# Mutational analysis of a minibinder against staphylococcal uracil-DNA glycosylase

A histidine stands in a loop amid the largely hydrophobic binding site studied here on Staphylococcus uracil-DNA glycosylase, an enzyme that removes uracil from DNA. All structures were modeled, and every effect on binding is a prediction drawn from those models.

Target sequence: MRYPNDILRLVKQRSKNFDLEGLVEGSGDKEANIMFIGEAPGVNEIKTNVPFSGKSGLILNEKLNDVGLKRENIFISSIVRSRPYNSKNKNRKPNKKEIFAQAPLIDWEIKKVDPRIIVTLGKTSYERITGLSKNLSDCHGKKIITKIVVLDNNYNNYTRSEKEYVVFPFYHPASVFYNSSLKKLYLKIGKIYLDISNFKYKYNVCKSFLLR

Starting binder sequence: QEDEEMSEDEKEELEMIEVMMVMVEMRIEELERQLEKVKKKGDKDSEFEEMILKIYLLFALMMLDELEEMEKELQ

Modelled complex:
């Protein structure tokens, strides 16, 4: 992606006093219909200059192929393009000031790619893109149609995009599983599952119970 | 199931994982049926619907993969 020099200078200037390392470019189809947006690069992404190039990124690529969504036909980026690190030189989450400082890059990139669908990877990405704050279990996999949060034309204040996007929040599956409000329901369904010996009947009983 | 090497909390978590795996597998089967139906239509609106279904299927497959990993770690 060829970023405008004025945007790069602005982001560099706004970012200079934070513990941020490198700058990872978004990659994929510059005309993709589907854009995946994560939170920030880690050590592996800084080394490769490729978003989602660590272990979880390789798993994502495999599953994309399984469903017929190839890595080269989507666009992948993040709300913060530099690696946030702590005093022990470990990856950390970006804070609100860092997200604001780097927002001109992702805002320009979304406009340039002009996707129909945005998949947010993680809570920070979801909240930045949608402006909503919700529990992980309430949001995971529930698409919404919304005008997204962007900076205004001067990159000084948050506003809403002119265009609506279909936004899919994706959270880490383990986080969804450990949500306490759902554990009791799943355990109850598990007791029904264990009472039935035939695998096909197990599926049908669970499906029927859930639809009631 | 009896597993004398596991704590009661671990056995309970394993049951929850197994239930969730069944639910996710049912979801995958339904999504695959819907995707096949949409592919047969082949009109312009069905292309967008196909993309939507592929994203749902992606989420379900990644959930199943993570649940399988969690199951292996408890066994």
């Amino acid at each position: 992606m060829r970023y405008p020099n004025d945007i790069l200078r602005l982001v560099k200037q706004r970012s200079k006093n934070f513990d941020l390392e490198g700058l990872v470019e978004g990659s994929g189809d510059k005309e993709a219909n589907i854009m995946f947006i994560g939170e920030a690069p880690g050590v592996n992404e800084i080394k490769t200059n490729v978003p989602f190039s660590g272990k979880s990124g390789l798993i994502l690529n495999e599953k994309l192929n399984d469903v017929g969504l190839k890595r080269e036909n989507i666009f992948i980026s993040s709300i913060v393009r530099s690696r946030p690190y702590n005093s022990k030189n470990k990856n950390r989450k970006p804070n609100k000031k860092e997200i604001f400082a780097q927002a001109p890059l992702i805002d320009w990139e979304i406009k340039k790619v002009d996707p129909r669908i945005i998949v947010t990877l993680g809570k920070t990405s979801y909240e930045r893109i949608t402006g909503l704050s919700k529990n992980l279990s309430d949001c995971h996999g529930k698409k919404i149609i919304t005008k997204i949060v962007v900076l205004d034309n001067n990159y000084n204040n948050y506003t809403r995009s002119e265009k609506e996007y279909v936004v899919f929040p994706f959270y880490h599956p383990a986080s969804v599983f450990y949500n306490s409000s759902l554990k009791k329901l799943y355990l109850k369904i598990g007791k029904i599952y264990l009472d039935i010996s035939n695998f096909k009947y197990k599926y049908n009983v669970c499906k029927s119970f859930l639809l009631r | 199931q009896e597993d004398e090497e596991m704590s009661e909390d671990e056995k309970e978590e394993l049951e929850m994982i197994e239930v969730m795996m069944v639910m996710v597998e049912m979801r995958i089967e339904e999504l695959e049926r819907q995707l096949e139906k949409v592919k047969k239509k082949g009109d312009k609106d069905s292309e967008f619907e196909e993309m939507i279904l592929k994203i749902y299927l992606l989420f379900a497959l990644m959930m199943l993969d993570e649940l399988e990993e969690m199951e292996k770690e408890l066994q």

The 75-residue binder presented two helices to the target. Each design added mutations to the best binder so far, termed the baseline, and was compared with it.

## 1. E12R/E29R

E12R/E29R was predicted to be tolerated, and the baseline stood. In helix 1, E12 had only grazed target L187 and E29 had no stable partner. Neither arginine engaged the target, which probably explains why reversing both charges mattered little.

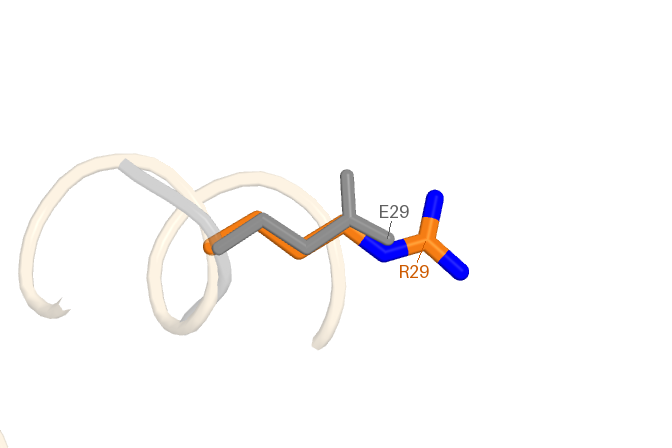
E29R, with no target residue near enough to draw; close-ups show old side chains in gray, new ones in orange and target residues in blue. In every panel, a dashed line is a polar contact in that particular model; the discussion ignores those that don't recur across predictions.

## 2. M51D/M70I

M51D/M70I, in helix 2, was predicted to stabilize the complex and became the baseline. D51 kept the methionine's contact with target I34 but not N33. I70 left target A174, F177 and Y178 and merely brushed Y186. The binder shifted, bringing its V19, M23 and L58 against target Y203, F199 and F170, respectively. This new aromatic packing may explain the gain.

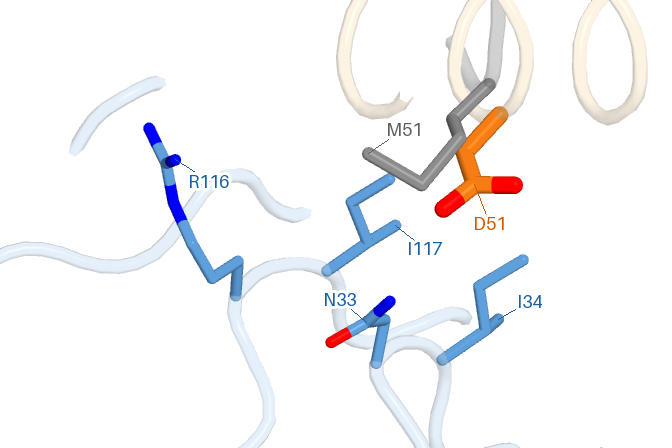
M51D beside target N33, I34, R116 and I117.

## 3. E12K/D51I

E12K/D51I was predicted to be severely damaging. Position 12 remained free of the target, and I51 touched target I34 as the aspartate had. However, the binder moved, and its I55 lost target I34 and V119. A branched side chain at 51 may have disturbed this neighboring packing.

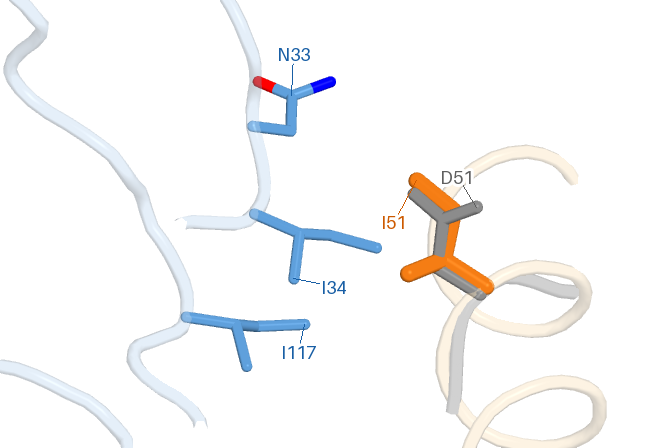
D51I with target N33, I34 and I117.

## 4. D51H/Y56L

The models predicted that D51H/Y56L would destabilize the complex. H51 reached target N33 as well as I34, while L56 only skimmed target F168, on which the tyrosine had rested. Either the lost aromatic packing or the removal of the aspartate could have been responsible.

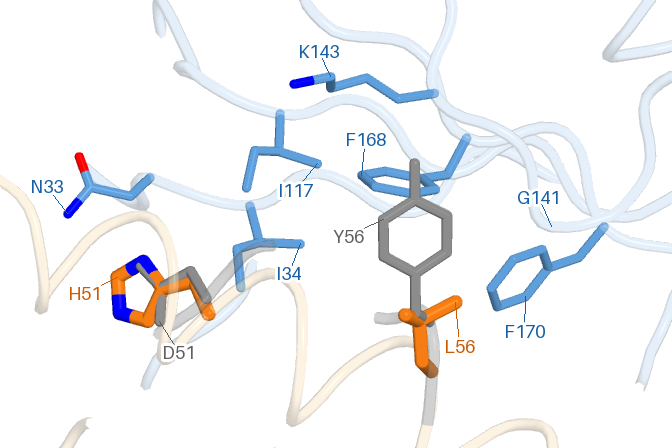
D51H and Y56L near target N33, I34, F168 and F170.

## 5. M16D/F59Y

M16D/F59Y was predicted to be advantageous and was carried forward. In helix 1, D16 exchanged the methionine's contact with target L187 for salt bridges to K191 and K200. In helix 2, Y59 kept the ring's packing on target H140, G141 and F170, added Y193, and formed hydrogen bonds to H140 and the Y171 backbone. Both mutations supplied complementary polar groups, so either could have helped.

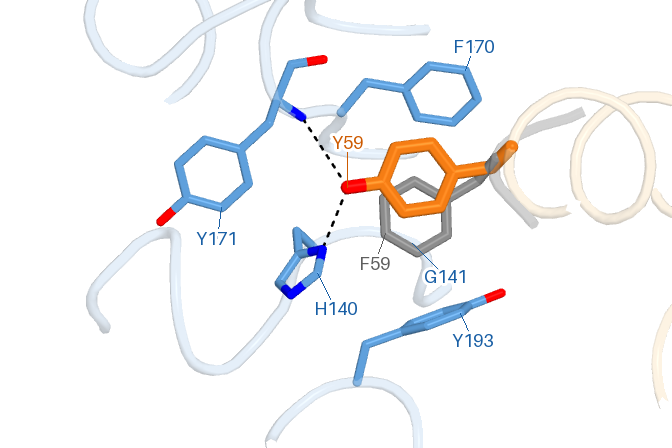
F59Y among target H140, G141, F170, Y171 and Y193.

## 6. E18D/R27Y

A large destabilization was predicted for E18D/R27Y. Position 18 engaged nothing in either form. R27, also in helix 1, had packed against target Y193 and hydrogen-bonded to it, whereas Y27 found no lasting partner. The binder shifted and its D16 lost packing on target K191, suggesting that the long arginine had helped position the helix.

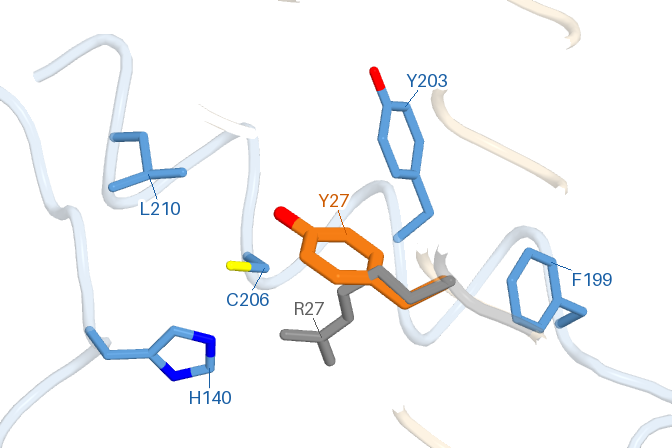
R27Y with target H140, F199, Y203, C206 and L210.

## 7. D9E/L67F

D9E/L67F was predicted to stabilize the complex and replaced the baseline. Neither original residue had held a steady contact. The longer E9 reached target K184 to form a salt bridge, and F67 settled on target G190 and L194, where glycine's lack of a side chain plausibly left room for a ring. Binder E13 also paired with target K183, although R27 lost a hydrogen bond to target Y193.

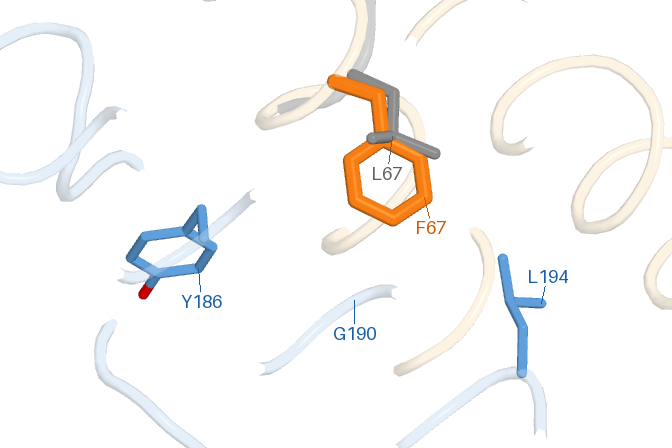
L67F beside target Y186, G190 and L194.

## 8. E13K/Y59F

E13K/Y59F was predicted to be damaging. K13 still lay against target L187 but could not pair with K183, and the bridge from binder E9 to target K184 also disappeared. Lacking the hydroxyl, F59 lost both hydrogen bonds and packed only on target G141 and F170. Either loss of polar complementarity could account for the decline.

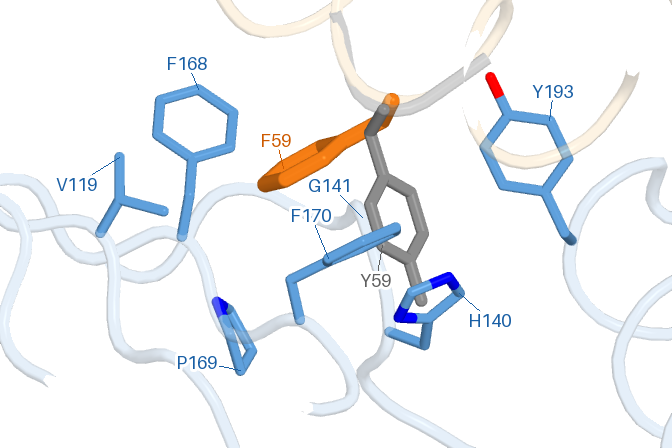
Y59F with target H140, G141, F168, F170 and Y193.

## 9. K54F/E69A

For K54F/E69A, both in helix 2, the prediction was a less stable complex. F54 kept target L69 and added V67, but gave up the lysine's hydrogen bond to the G68 backbone. A69 was too short to retain the glutamate's packing on target V176 and F177. The added hydrophobic contact apparently did not repay these losses.

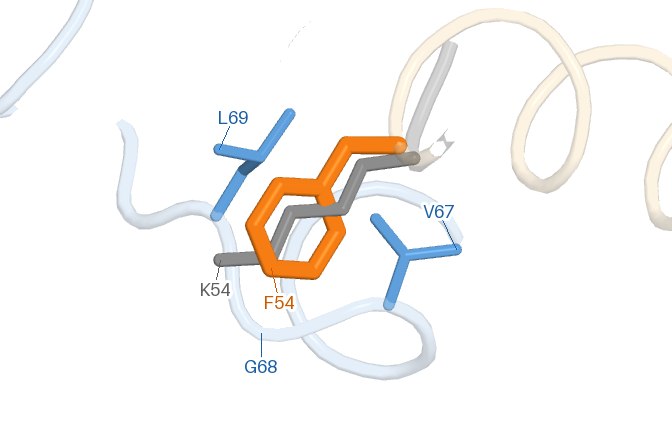
K54F against target V67, G68 and L69.

## 10. V24H/E73A

V24H/E73A was predicted to be strongly damaging. V24 had lightly touched target Y193 and L194, while H24 made no stable contact. Near the end of helix 2, A73 met target Y178 in place of S180. Binder E9 also lost its bridge to target K184, but the local changes did not readily explain so large an effect.

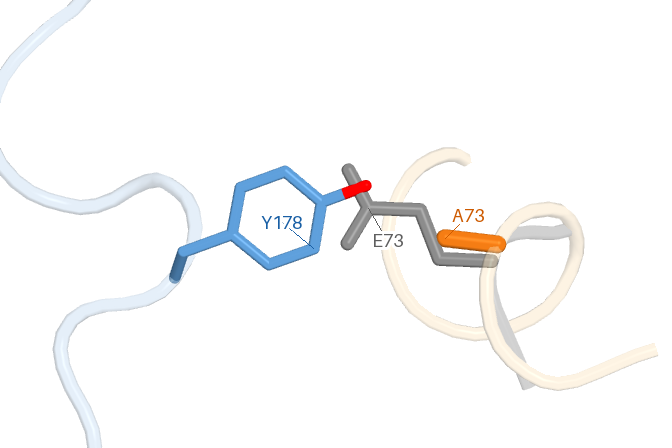
E73A near target Y178.

## 11. I52V/E66T

I52V/E66T was predicted to leave stability essentially unchanged and was not retained. V52 kept target F168 but no longer reached I117. T66 kept target Y186, traded S175 for A174, and lost the glutamate's hydrogen bond to the V176 backbone, which therefore seemed dispensable.

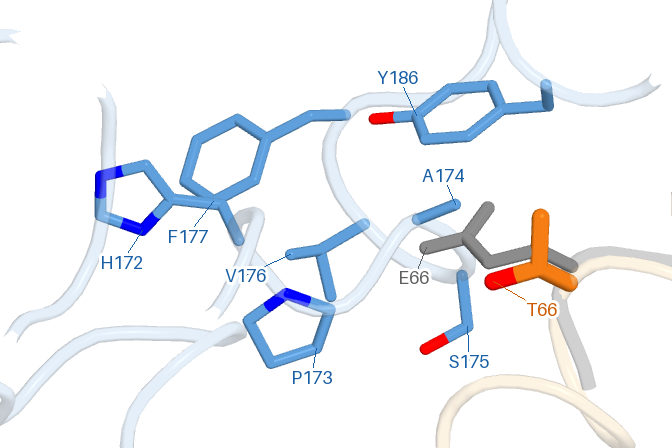
E66T beside target A174, S175, V176 and Y186.

## 12. D3G/E66S

The complex was predicted to tolerate D3G/E66S, leaving the baseline in place. Position 3, in a binder loop, had no target partner before or after. S66 retained only target Y186, again suggesting that a long acidic side chain was unnecessary there.

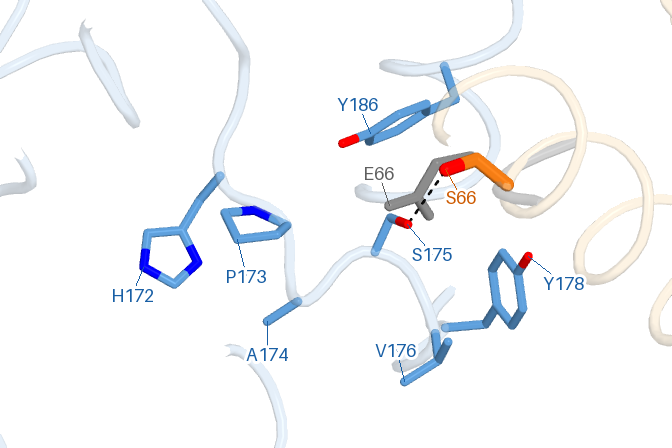
E66S near target S175, V176 and Y186.

## 13. V19T/L74K

V19T/L74K was predicted to be neutral and was set aside. T19, similar in shape to valine but more polar, kept target Y203 and lost F199. K74 replaced a marginal leucine contact with a positive charge near target K183. Any repulsion may have been softened by solvent at the end of the helix.

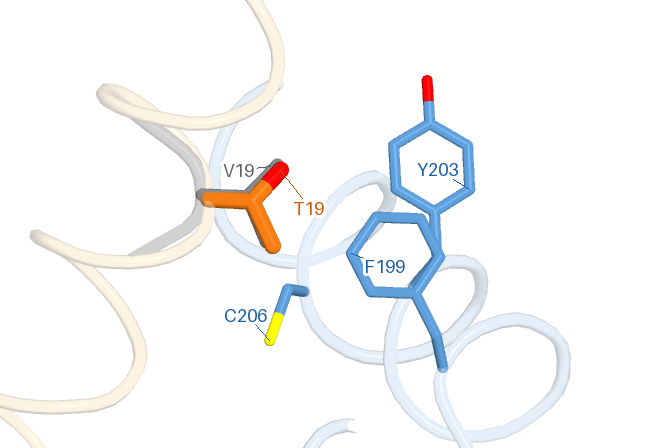
V19T with target F199, Y203 and C206.

## 14. I55V/E66A

No appreciable change in stability was predicted for I55V/E66A, and the baseline stayed. V55 lost target I117 but still packed on I34, V119, F168 and F170, so this hydrophobic patch appeared to accept a slightly smaller residue. A66 touched target V176 and Y186 without the glutamate's hydrogen bond.

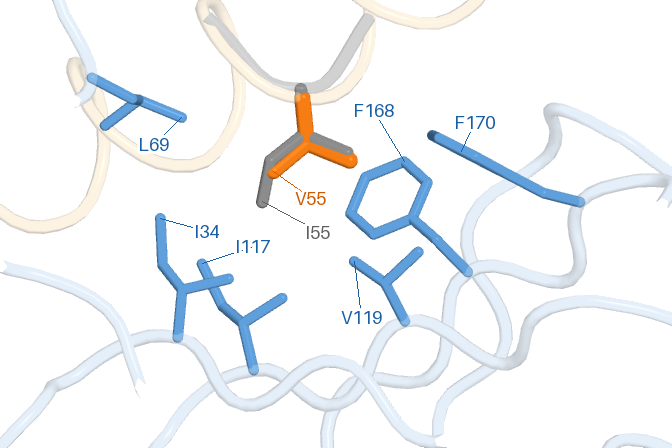
I55V against target I34, I117, V119, F168 and F170.

## 15. D51I/L61V

D51I/L61V was predicted to destabilize the complex markedly. I51 moved from target I34 to I117, while V61 packed on target K63 and V67, which the leucine had only grazed. Binder D16 lost packing on target K191 and F199. Both designs containing I51 had now fared very poorly, implicating it, although it was never tested alone.

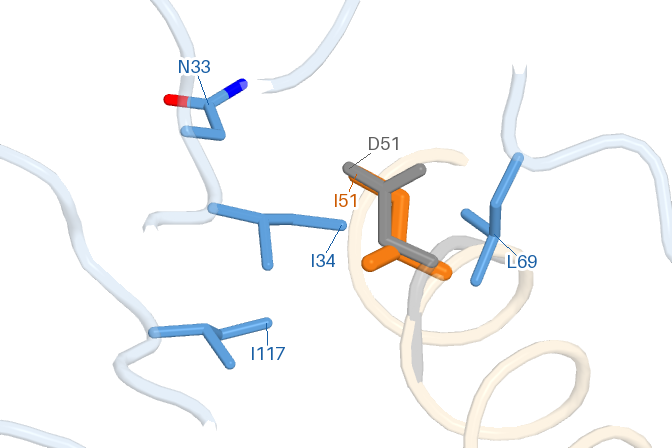
D51I among target N33, I34, L69 and I117.

## 16. A60F/L61M

A damaging effect was predicted for A60F/L61M. The larger F60 merely brushed target Y186 instead of Y193, and M61 stayed as marginal as the leucine, near target D66 and V67. Binder E13 and V22 lost their links to target K183 and C206, so the added bulk may have unsettled helix 1.

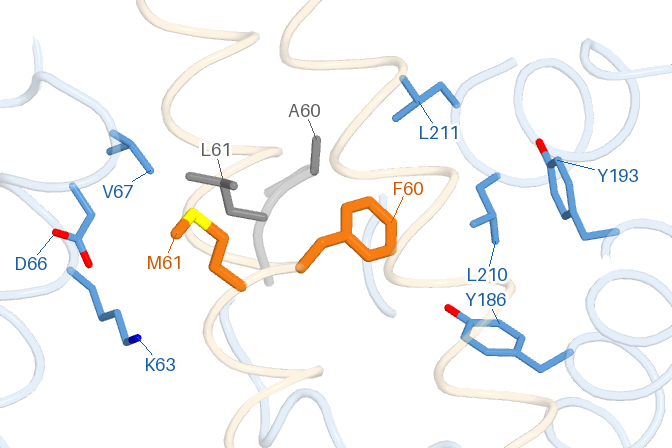
A60F and L61M near target K63, D66, V67, Y186 and Y193.

## 17. Y59F/E66T

Y59F/E66T was predicted to destabilize the complex. F59 preserved the tyrosine's packing but lost its hydrogen bonds to target H140 and the Y171 backbone. T66 touched target V176 and Y186 without hydrogen bonding. Because E66T had been tolerated in design 11, the missing hydroxyl at 59 was the likelier cause.

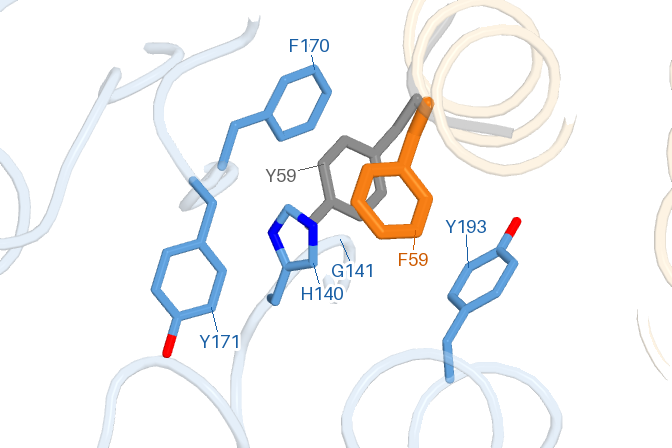
Y59F among target H140, G141, F170, Y171 and Y193.

## The final complex

Design 7 was the best overall, carrying D9E/M16D/M51D/F59Y/L67F/M70I. Its interface was modeled with confidence, and it was predicted to be far more favorable than the starting complex.

Final binder sequence: QEDEEMSEEEKEELEDIEVMMVMVEMRIEELERQLEKVKKKGDKDSEFEEDILKIYLLYALMMLDEFEEIEKELQ

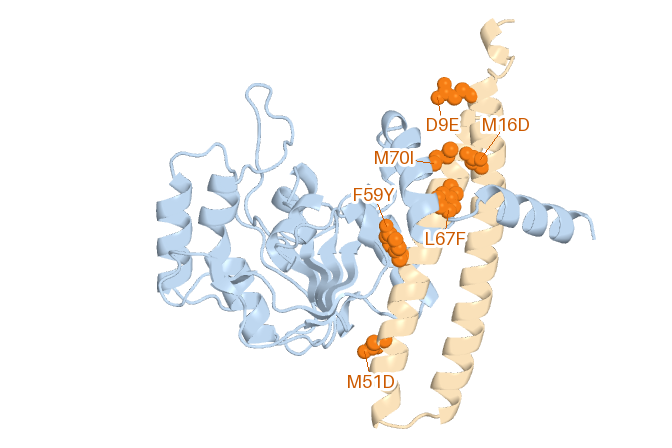
The final complex, with the target in pale blue, the binder in pale orange and side chains that differ from the start as orange spheres.

## What the predictions favored

The predictions favored a hydrophobic face on helix 2, with binder F48, I52, I55, Y56 and L58 covering the target strands around I34, I117, F168 and F170. Valine was tolerated at 52 and 55. The best-supported specific preference was tyrosine at 59, whose ring packed while its hydroxyl could reach target H140 and the Y171 backbone. Aspartate at 51 and phenylalanine at 67, over target G190 and L194, also belonged to the favored binder, though each arrived with another mutation.

On helix 1, the models favored acids at 9, 13 and 16, facing target K184, K183 and K191, with nonpolar residues at 20, 22 and 23 packing nearby. Binder R27 and K54 appeared worth keeping as long hydrogen-bond donors, whereas position 66 accepted several small residues.

On the evidence of paired mutations, the predictions argued against isoleucine or histidine at 51, lysine at 13, removal of the hydroxyl at 59, and aromatic replacements at 24, 27, 54 or 60.